The target is a bacterial N-acetyltransferase domain-containing protein: MIDDKDIEIRVMVEADRFFFIRWLLDPDVLRWYPMNNLKEIEDASRMWLTYARMGAAYTMLYKGEVAGMTLIYLSPYEKLKHQALFPIIVDEKQRGKGLGTKLMHYMMHEAKHTHGISLLHLEVYEGNPAKRLYERLGFTEYGRHLKFFKEEGGKYRDKILMEISLDGRT

The starting nanobody, numbered sequentially along its chain: QVQLQESGGGLVQAGGSLRLSCKASGIDLSILRTTWYRQAPGKERELVALIYRDGVIHTVDSVKGRFTISRDNVQNTVYLEMNNLKPEDTAVYYCNAFRIVQLEHYWGQGTQVTVSS

This is the structural model for those sequences.
């Protein structure tokens, strides 16, 4: 059981890109994300920093060590500003400690109260264990893109679409 | 009991400067996220700047380069130094302390900043 005092969550900073890139260079992690190579991972890390500048990308530390990151995809379009996608990544070595839940709760709180988001949605590949976390948090599946993703070795996976309303949540 | 007390507001001409203070009692700002918000008449409260426990800061683009947030751990006080003030900066400024893991907010009562043209 982790001690809540050992967790800090703050806006992402440039130095945090090191951990993002390191985690995604692990093929067992990268299989769940759309990036294919180091260039795409580096480009993603810089895109995350642009959201950090808007106060919408966050780094979690556990016992002083970077352990996870998330962001809220804020839309520039007025008609879409009430909703957002979000990605999340937790250091695989730190999984199984409830850190993903803590980071999700913080991100959902900030989405609603700082950024005016009333509808969060996500995309998760079939077989990704993170889906269980999203279900426990109250996300519900609303669709699938069949055979969206082709793995090495020829296996296809669906992309699962899930959402949660933040209305009435604290 | 937790209290946050803002001070340093007032009336200032455009181009001027003010330094807001948020002094805390009953809670230790050095281990919390502290945020300055502002609310102009008829508008929603908006984030201006914040400082995390480890000293990382975030400042919104509209005040970047003009406003600086800082913390004095000995005085248990967070500051907002506001320079090159503009009439659109006119608002009530609120201090907020936030326990990130527990998702608990503590609010001050606000201090008025009025920038005349």
């Amino acid at each position: 059981m982790i001690d809540d005092k050992d967790i800090e969550i703050r806006v992402m900073v440039e130095a945090d890109r090191f951990f993002f890139i390191r985690w995604l260079l692990d093929p067992d992690v990268l299989r769940w994300y759309p990036m294919n190579n180091l260039k795409e991972i580096e480009d993603a890390s810089r895109m995350w920093l642009t959201y950090a500048r808007m106060g919408a990308a966050y780094t979690m530390l556990y016992k002083g060590e970077v352990a996870g990151m998330t962001l809220i995809y804020l839309s520039p379009y007025e008609k879409l500003k009430h909703q957002a996608l979000f990605p999340i990544i937790v250091d695989e070595k730190q999984r199984g400690k409830g850190l993903g839940t803590k980071l999700m709760h913080y991100m959902m709180h900030e989405a609603k109260h700082t950024h005016g988001i009333s509808l969060l949605h996500l995309e998760v590949y079939e077989g990704n264990p993170a889906k269980r976390l999203y279900e426990r948090l109250g996300f519900t599946e609303y669709g699938r893109h069949l055979k969206f993703f082709k793995e090495e070795g020829g296996k296809y996976r669906d992309k699962i679409l899930m959402e949660i309303s933040l209305d009435g949540r604290t | 009991q937790v209290q946050l007390q803002e001070s340093g507001g007032g009336l200032v001409q455009a181009g001027g400067s003010l330094r807001l203070s948020c002094k805390a009692s009953g809670i230790d700002l050095s281990i919390l996220r502290t945020t300055w918000y502002r609310q102009a008449p008829g508008k929603e409260r908006e984030l201006v700047a914040l400082i995390y426990r480890d000293g990382v800061i975030h400042t919104v683009d509209s005040v970047k380069g003009r406003f600086t947030i800082s913390r004095d751990n000995v005085q248990n006080t967070v500051y907002l130094e506001m320079n090159n003030l503009k009439p659109e900066d006119t608002a009530v400024y609120y201090c907020n302390a936030f326990r990130i893991v527990q998702l608990e907010h503590y609010w001050g009562q606000g201090t008025q900043v009025t920038v005349s043209s």

All structures were computed, and each change's effect was inferred from those predictions rather than measured.

## Round 1

In the binder, V56I+F98Q+L103R altered three hydrophobic contacts. V56 lay against target R10 and V13, F98 against target Y106 and H109, and L103 against that same histidine. Predicted binding was greatly reduced, and the variant could not be placed reliably. Two polar replacements may have suited the target's rings poorly.

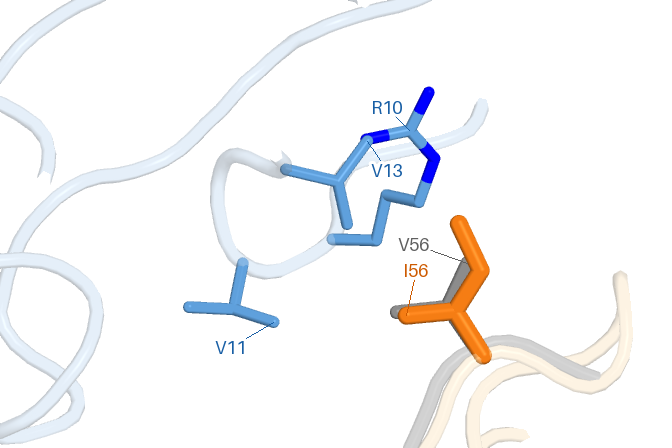
V56I near target R10, V11 and V13, with the old side chain gray, the new one orange and target residues blue. Throughout, dashed lines are the polar contacts of just the one model drawn; some don't hold up in repeat predictions, and the text doesn't count them.

## Round 2

Y52F+V56E+L103Y included CDR2's Y52, which covered target I9, R10 and V11 and hydrogen-bonded to the V11 backbone. The variant was predicted to bind far more weakly than the starting design, with no dependable pose. Phenylalanine lacks tyrosine's hydroxyl, and glutamate put a charge beside target V13; either could have been costly.

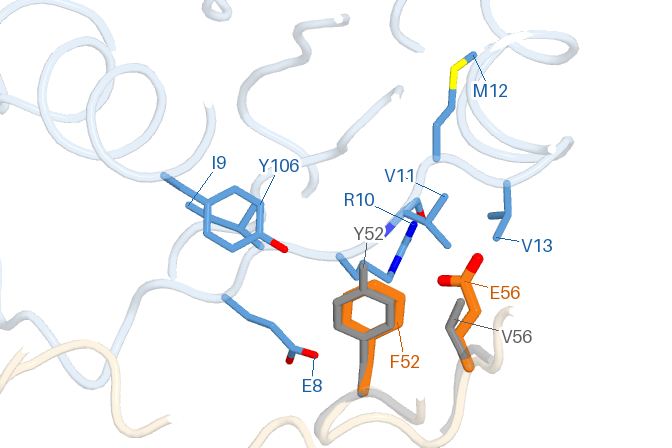
Y52F and V56E beside target residues E8 to V13 and Y106.

## Round 3

D54H+V56Y+F98H replaced, among others, an aspartate that formed a salt bridge with target R10 and a backbone hydrogen bond with target E8, despite sharing E8's charge. Predicted affinity was much lower and the binding mode uncertain. Two new rings may have crowded CDR2 against the target's strand.

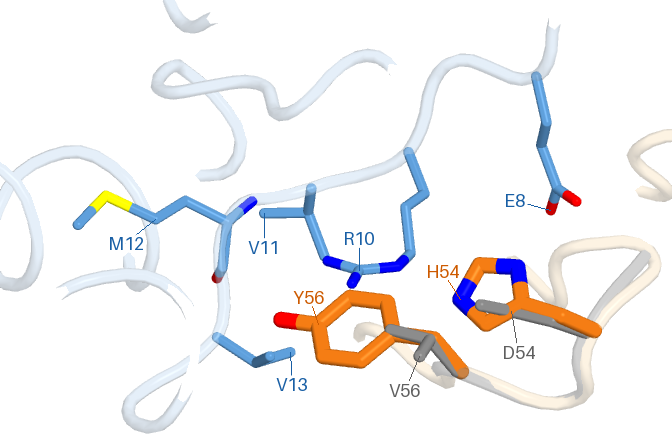
V56Y and D54H near target E8, R10 and V13.

## Round 4

R53S+V101I changed an arginine paired with target E8 and a CDR3 valine nestled among target D4, I7 and K102. The pair was predicted to be very harmful, leaving no trustworthy complex. Serine could not reproduce the salt bridge, although the larger isoleucine may also have mattered.

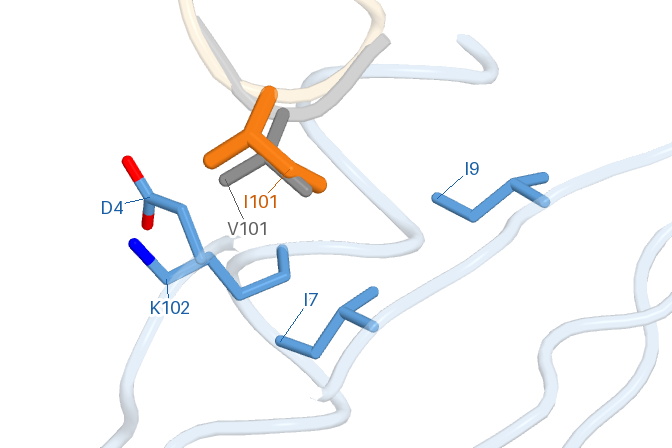
V101I among target D4, I7, I9 and K102.

## Round 5

D54E+F98W+I100R enlarged the acid near target R10 and two CDR3 residues, including I100, which rested on target I9 and Y106. Predicted binding fell sharply, and no clear pose emerged. A long, charged arginine was plausibly a poor match for that hydrophobic patch.

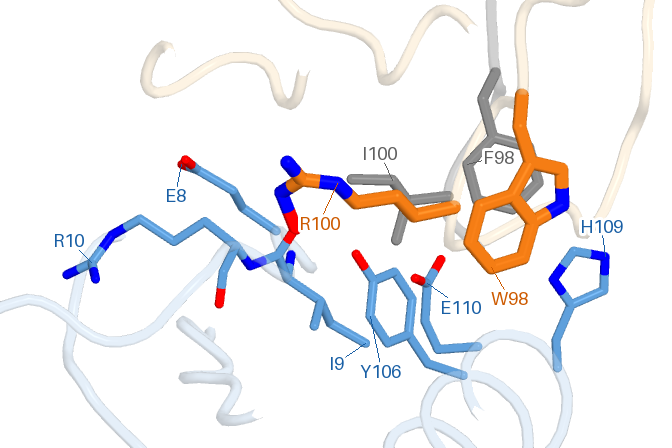
I100R and F98W near target I9, Y106 and H109.

## Round 6

R33K+V101G+H105N involved CDR1's R33, which hydrogen-bonded to target Y106 and formed a salt bridge with target E110, and binder H105, which hydrogen-bonded to target H109. Predicted affinity was far lower, with the placement unresolved. Lysine kept the charge but not arginine's hydrogen-bonding geometry, and glycine removed the side chain facing target I7, so several contacts may have weakened together.

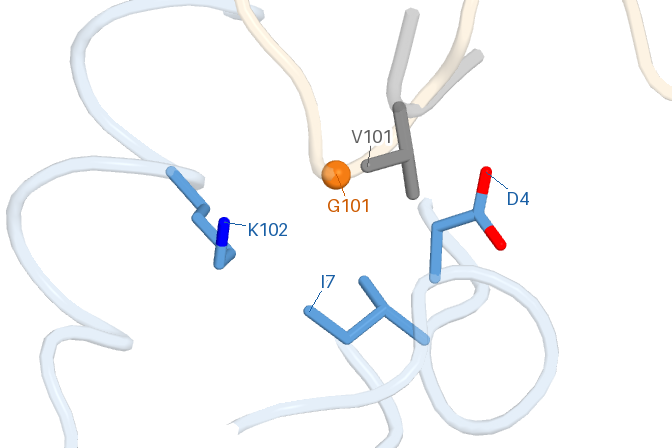
V101G beside target D4, I7 and K102.

## Round 7

I57T+F98V+I100Y changed a residue that only grazed target V11, along with the two hydrophobic residues on target Y106. This variant was predicted to bind much more weakly and lacked a convincing pose. Tyrosine, like arginine before it, may have been too large for position 100.

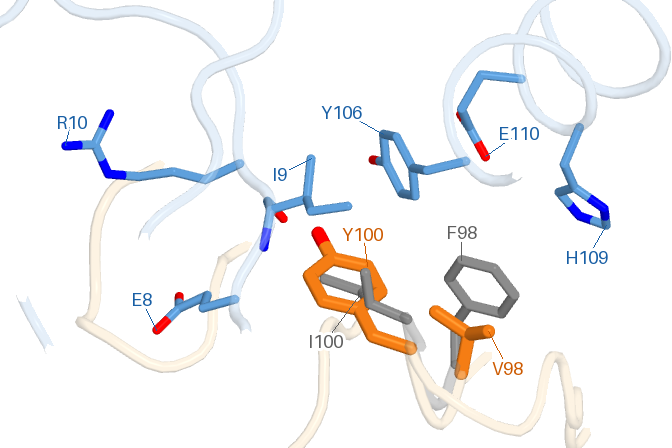
I100Y and F98V near target I9, Y106 and H109.

## Round 8

R33W+R53T+D54S replaced the binder's salt-bridge partners for target E110, E8 and R10, respectively. The combination was predicted to be highly harmful, and no reliable arrangement was found. Losing three ion pairs at once was a plausible cause, though their separate contributions were unknown.

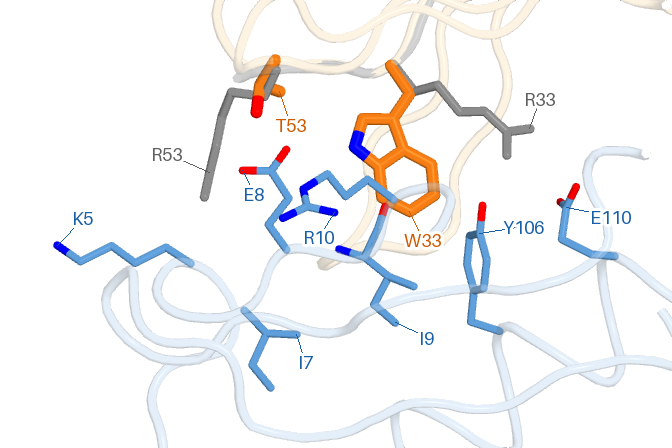
R53T and R33W near target E8, Y106 and E110.

## Round 9

I57V+H58M+F98V trimmed positions 57 and 98 and replaced H58, whose ring lay against target M54 and G55. Predicted binding was strongly reduced, with an uncertain pose. Flexible methionine may have covered that surface less well than a flat ring, but F98V, shared with round 7, was also a candidate.

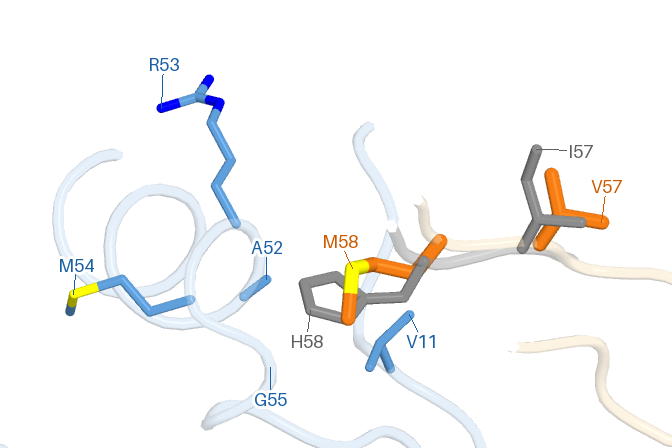
H58M and I57V near target V11, M54 and G55.

## Round 10

R53D+F98A+I100R reversed the charge facing target E8 and replaced both hydrophobic residues on target Y106. Predicted affinity dropped steeply, and the variant found no credible position. Aspartate would be expected to repel E8, while the other changes probably eroded nonpolar packing.

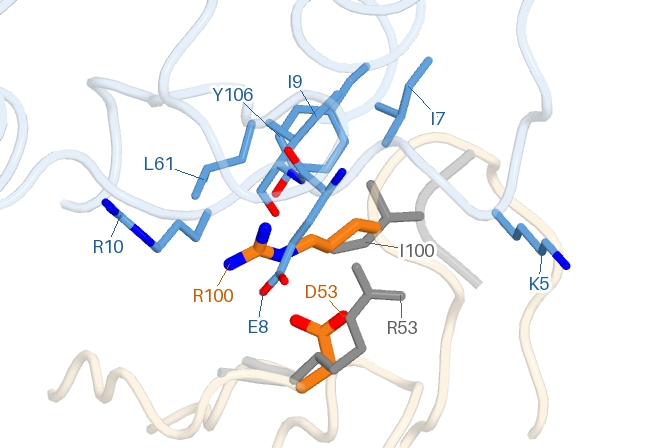
I100R and R53D near target E8, I9 and Y106.

## Round 11

R33Y+I57F+L103Y put aromatic rings in place of the residues meeting target Y106 and E110, V11, and H109, respectively. Binding was predicted to be far weaker, without a well-defined complex. Tyrosine could not maintain the ion pair with E110, and the added bulk may have fitted badly.

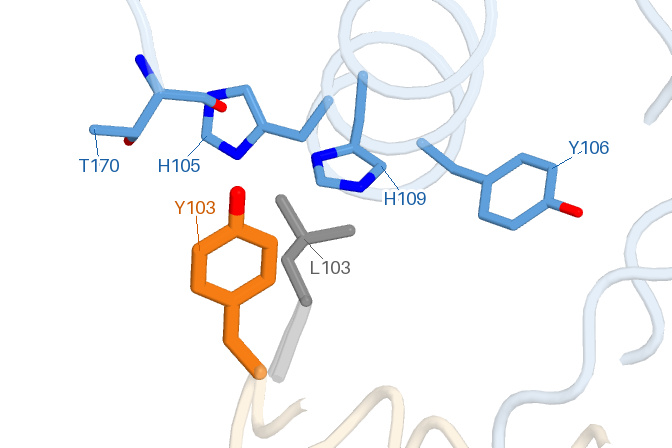
L103Y beside target H105, Y106 and H109.

## Round 12

L32F+Q102E changed two peripheral residues: L32 had no consistent target contact, and Q102 only brushed target D4. The pair was predicted to be very harmful, and its pose was unreliable. The original contacts did not explain so large an effect.

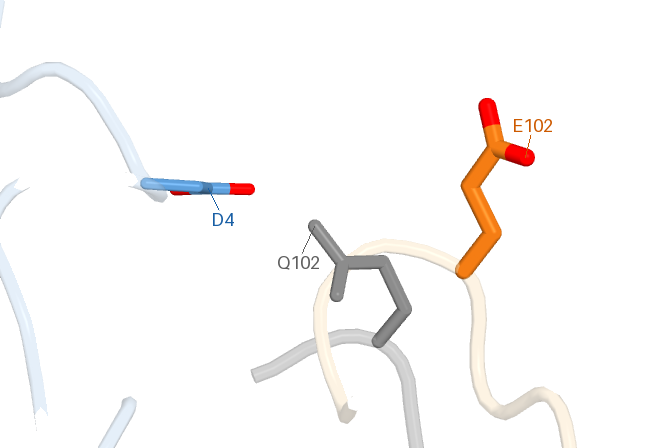
Q102E near target D4.

## Round 13

I31L+D54S+Q102E was also made on the starting design. I31 had no lasting target contact, D54 sat by target E8 and R10, and Q102 skirted target D4. Predicted binding was improved, and this became the best design so far.

S54 kept the backbone hydrogen bond to target E8 and added another hydrogen bond to it, while neither L31 nor E102 made steady contact. Relief of the repulsion with E8 may have outweighed the lost salt bridges, from position 54 to target R10 and from binder R53 to E8. Binder V101 also lost its packing on target I7. Since D54S and Q102E were tolerated here, suspicion in rounds 8 and 12 shifted toward the arginine replacements and L32F.

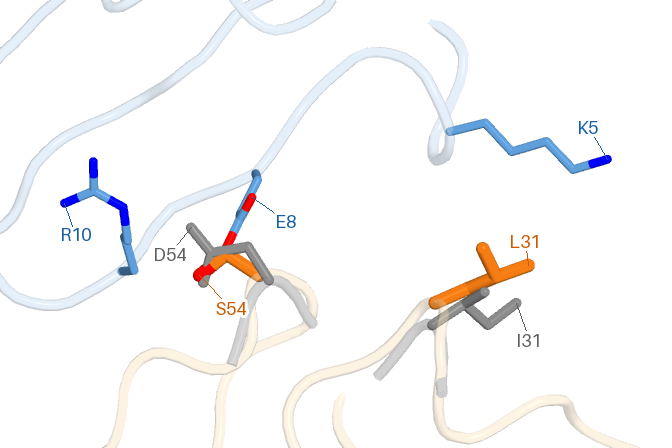
D54S and I31L with target K5, E8 and R10.

## Round 14

R53Y+I100V was made on the round 13 design, where binder R53 lay along target E8 and hydrogen-bonded to the target's K5 backbone, and I100 touched target E8, I9 and Y106. Predicted affinity was much lower, with no secure pose. Tyrosine may have lacked the charge and flexibility that suited arginine to this acidic stretch.

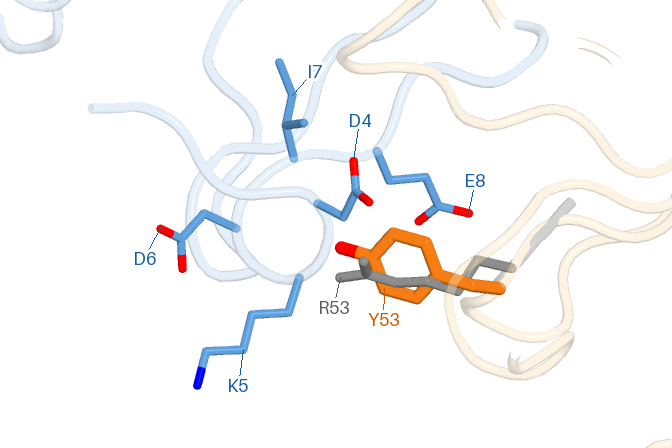
R53Y beside target residues D4 to E8.

## Round 15

S54W+V56Y+V101Y replaced small side chains at target E8, at R10 and V13, and at D4, respectively. The variant was predicted to bind far more weakly than the best design so far and could not be positioned with confidence. Three large rings probably overfilled these close contacts.

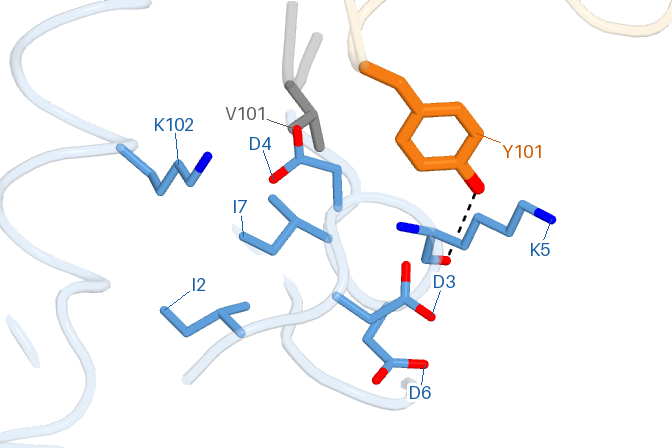
V101Y near target D4, I7 and K102.

## Round 16

L31I+F98L+I100V restored the noncontacting isoleucine at 31 and shrank F98, on target Y106 and H109, and I100, on target E8, I9 and Y106. The set was predicted to be helpful, and all three changes were carried forward.

L98 only grazed target Y106, while V100 still covered I9 and Y106. New contacts appeared nearby: binder L103 packed against target Y106, binder R53 against target K5, and V101 made a backbone hydrogen bond with target K102. Slightly smaller hydrophobic residues may have let CDR3 settle differently, though no change was tested alone. The presence of I100V here made R53Y the likelier problem in round 14.

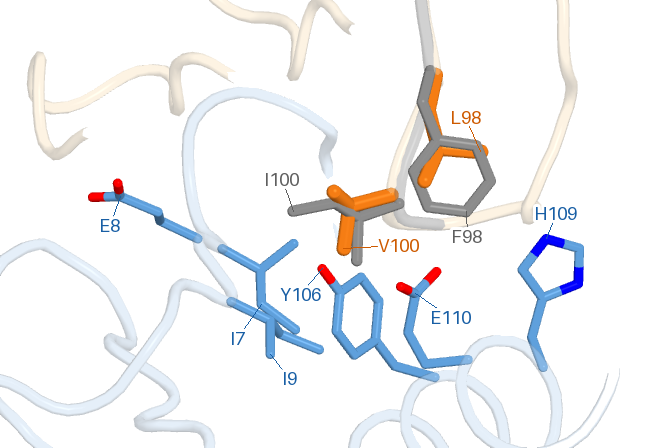
I100V and F98L near target I9, Y106 and H109.

## Round 17

S54T+R99N changed the serine hydrogen-bonded to target E8 and a CDR3 arginine that formed a salt bridge with target D4. Predicted affinity was higher than for the round 16 design, and both changes were kept.

T54 packed against target E8 and R10 in place of serine's hydrogen bonds, and N99 had no persistent contact. Binder R53 left target D4 and K5 and regained its salt bridge with E8. Y52 gained a hydrogen bond to target Y106 and L98 met target H109, while V101 lost its bond to target K102. Threonine's extra methyl may have improved the fit, but its effect could not be separated from that of R99N.

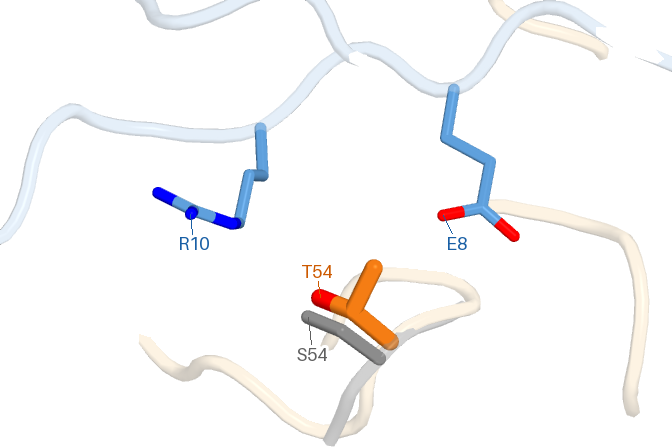
S54T beside target E8 and R10.

## What the predictions favor

The round 17 design was the best overall, with a confidently modelled interface and far tighter predicted binding than the start. It carried D54T+F98L+R99N+I100V+Q102E: QVQLQESGGGLVQAGGSLRLSCKASGIDLSILRTTWYRQAPGKERELVALIYRTGVIHTVDSVKGRFTISRDNVQNTVYLEMNNLKPEDTAVYYCNALNVVELEHYWGQGTQVTVSS

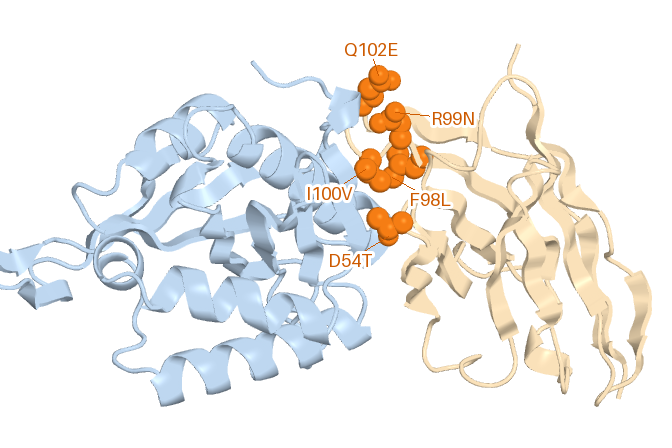
The final complex, with the target pale blue, the binder pale orange and the side chains that differ from the start as orange spheres.

Along the target's E8 to V11 strand and the residues beyond it, the predictions favored binder Y52 for packing and hydrogen bonding, R53 opposite E8, a small neutral hydroxyl residue at 54, and compact V56. Binder H58 covered target M54 and G55.

On the target helix bearing Y106, H109 and E110, they favored R33 as the partner for Y106 and E110, modest aliphatic residues at 98, 100 and 103, and binder H105 against H109. V101 fitted among target D4, I7 and K102. Salt bridges to target R10 and D4 appeared dispensable.

The predictions argued against replacing R33 or R53, adding bulky rings at 54, 56, 100, 101 or 103, and placing charge on the hydrophobic contacts. Because every round combined changes, these preferences remain inferences about individual positions.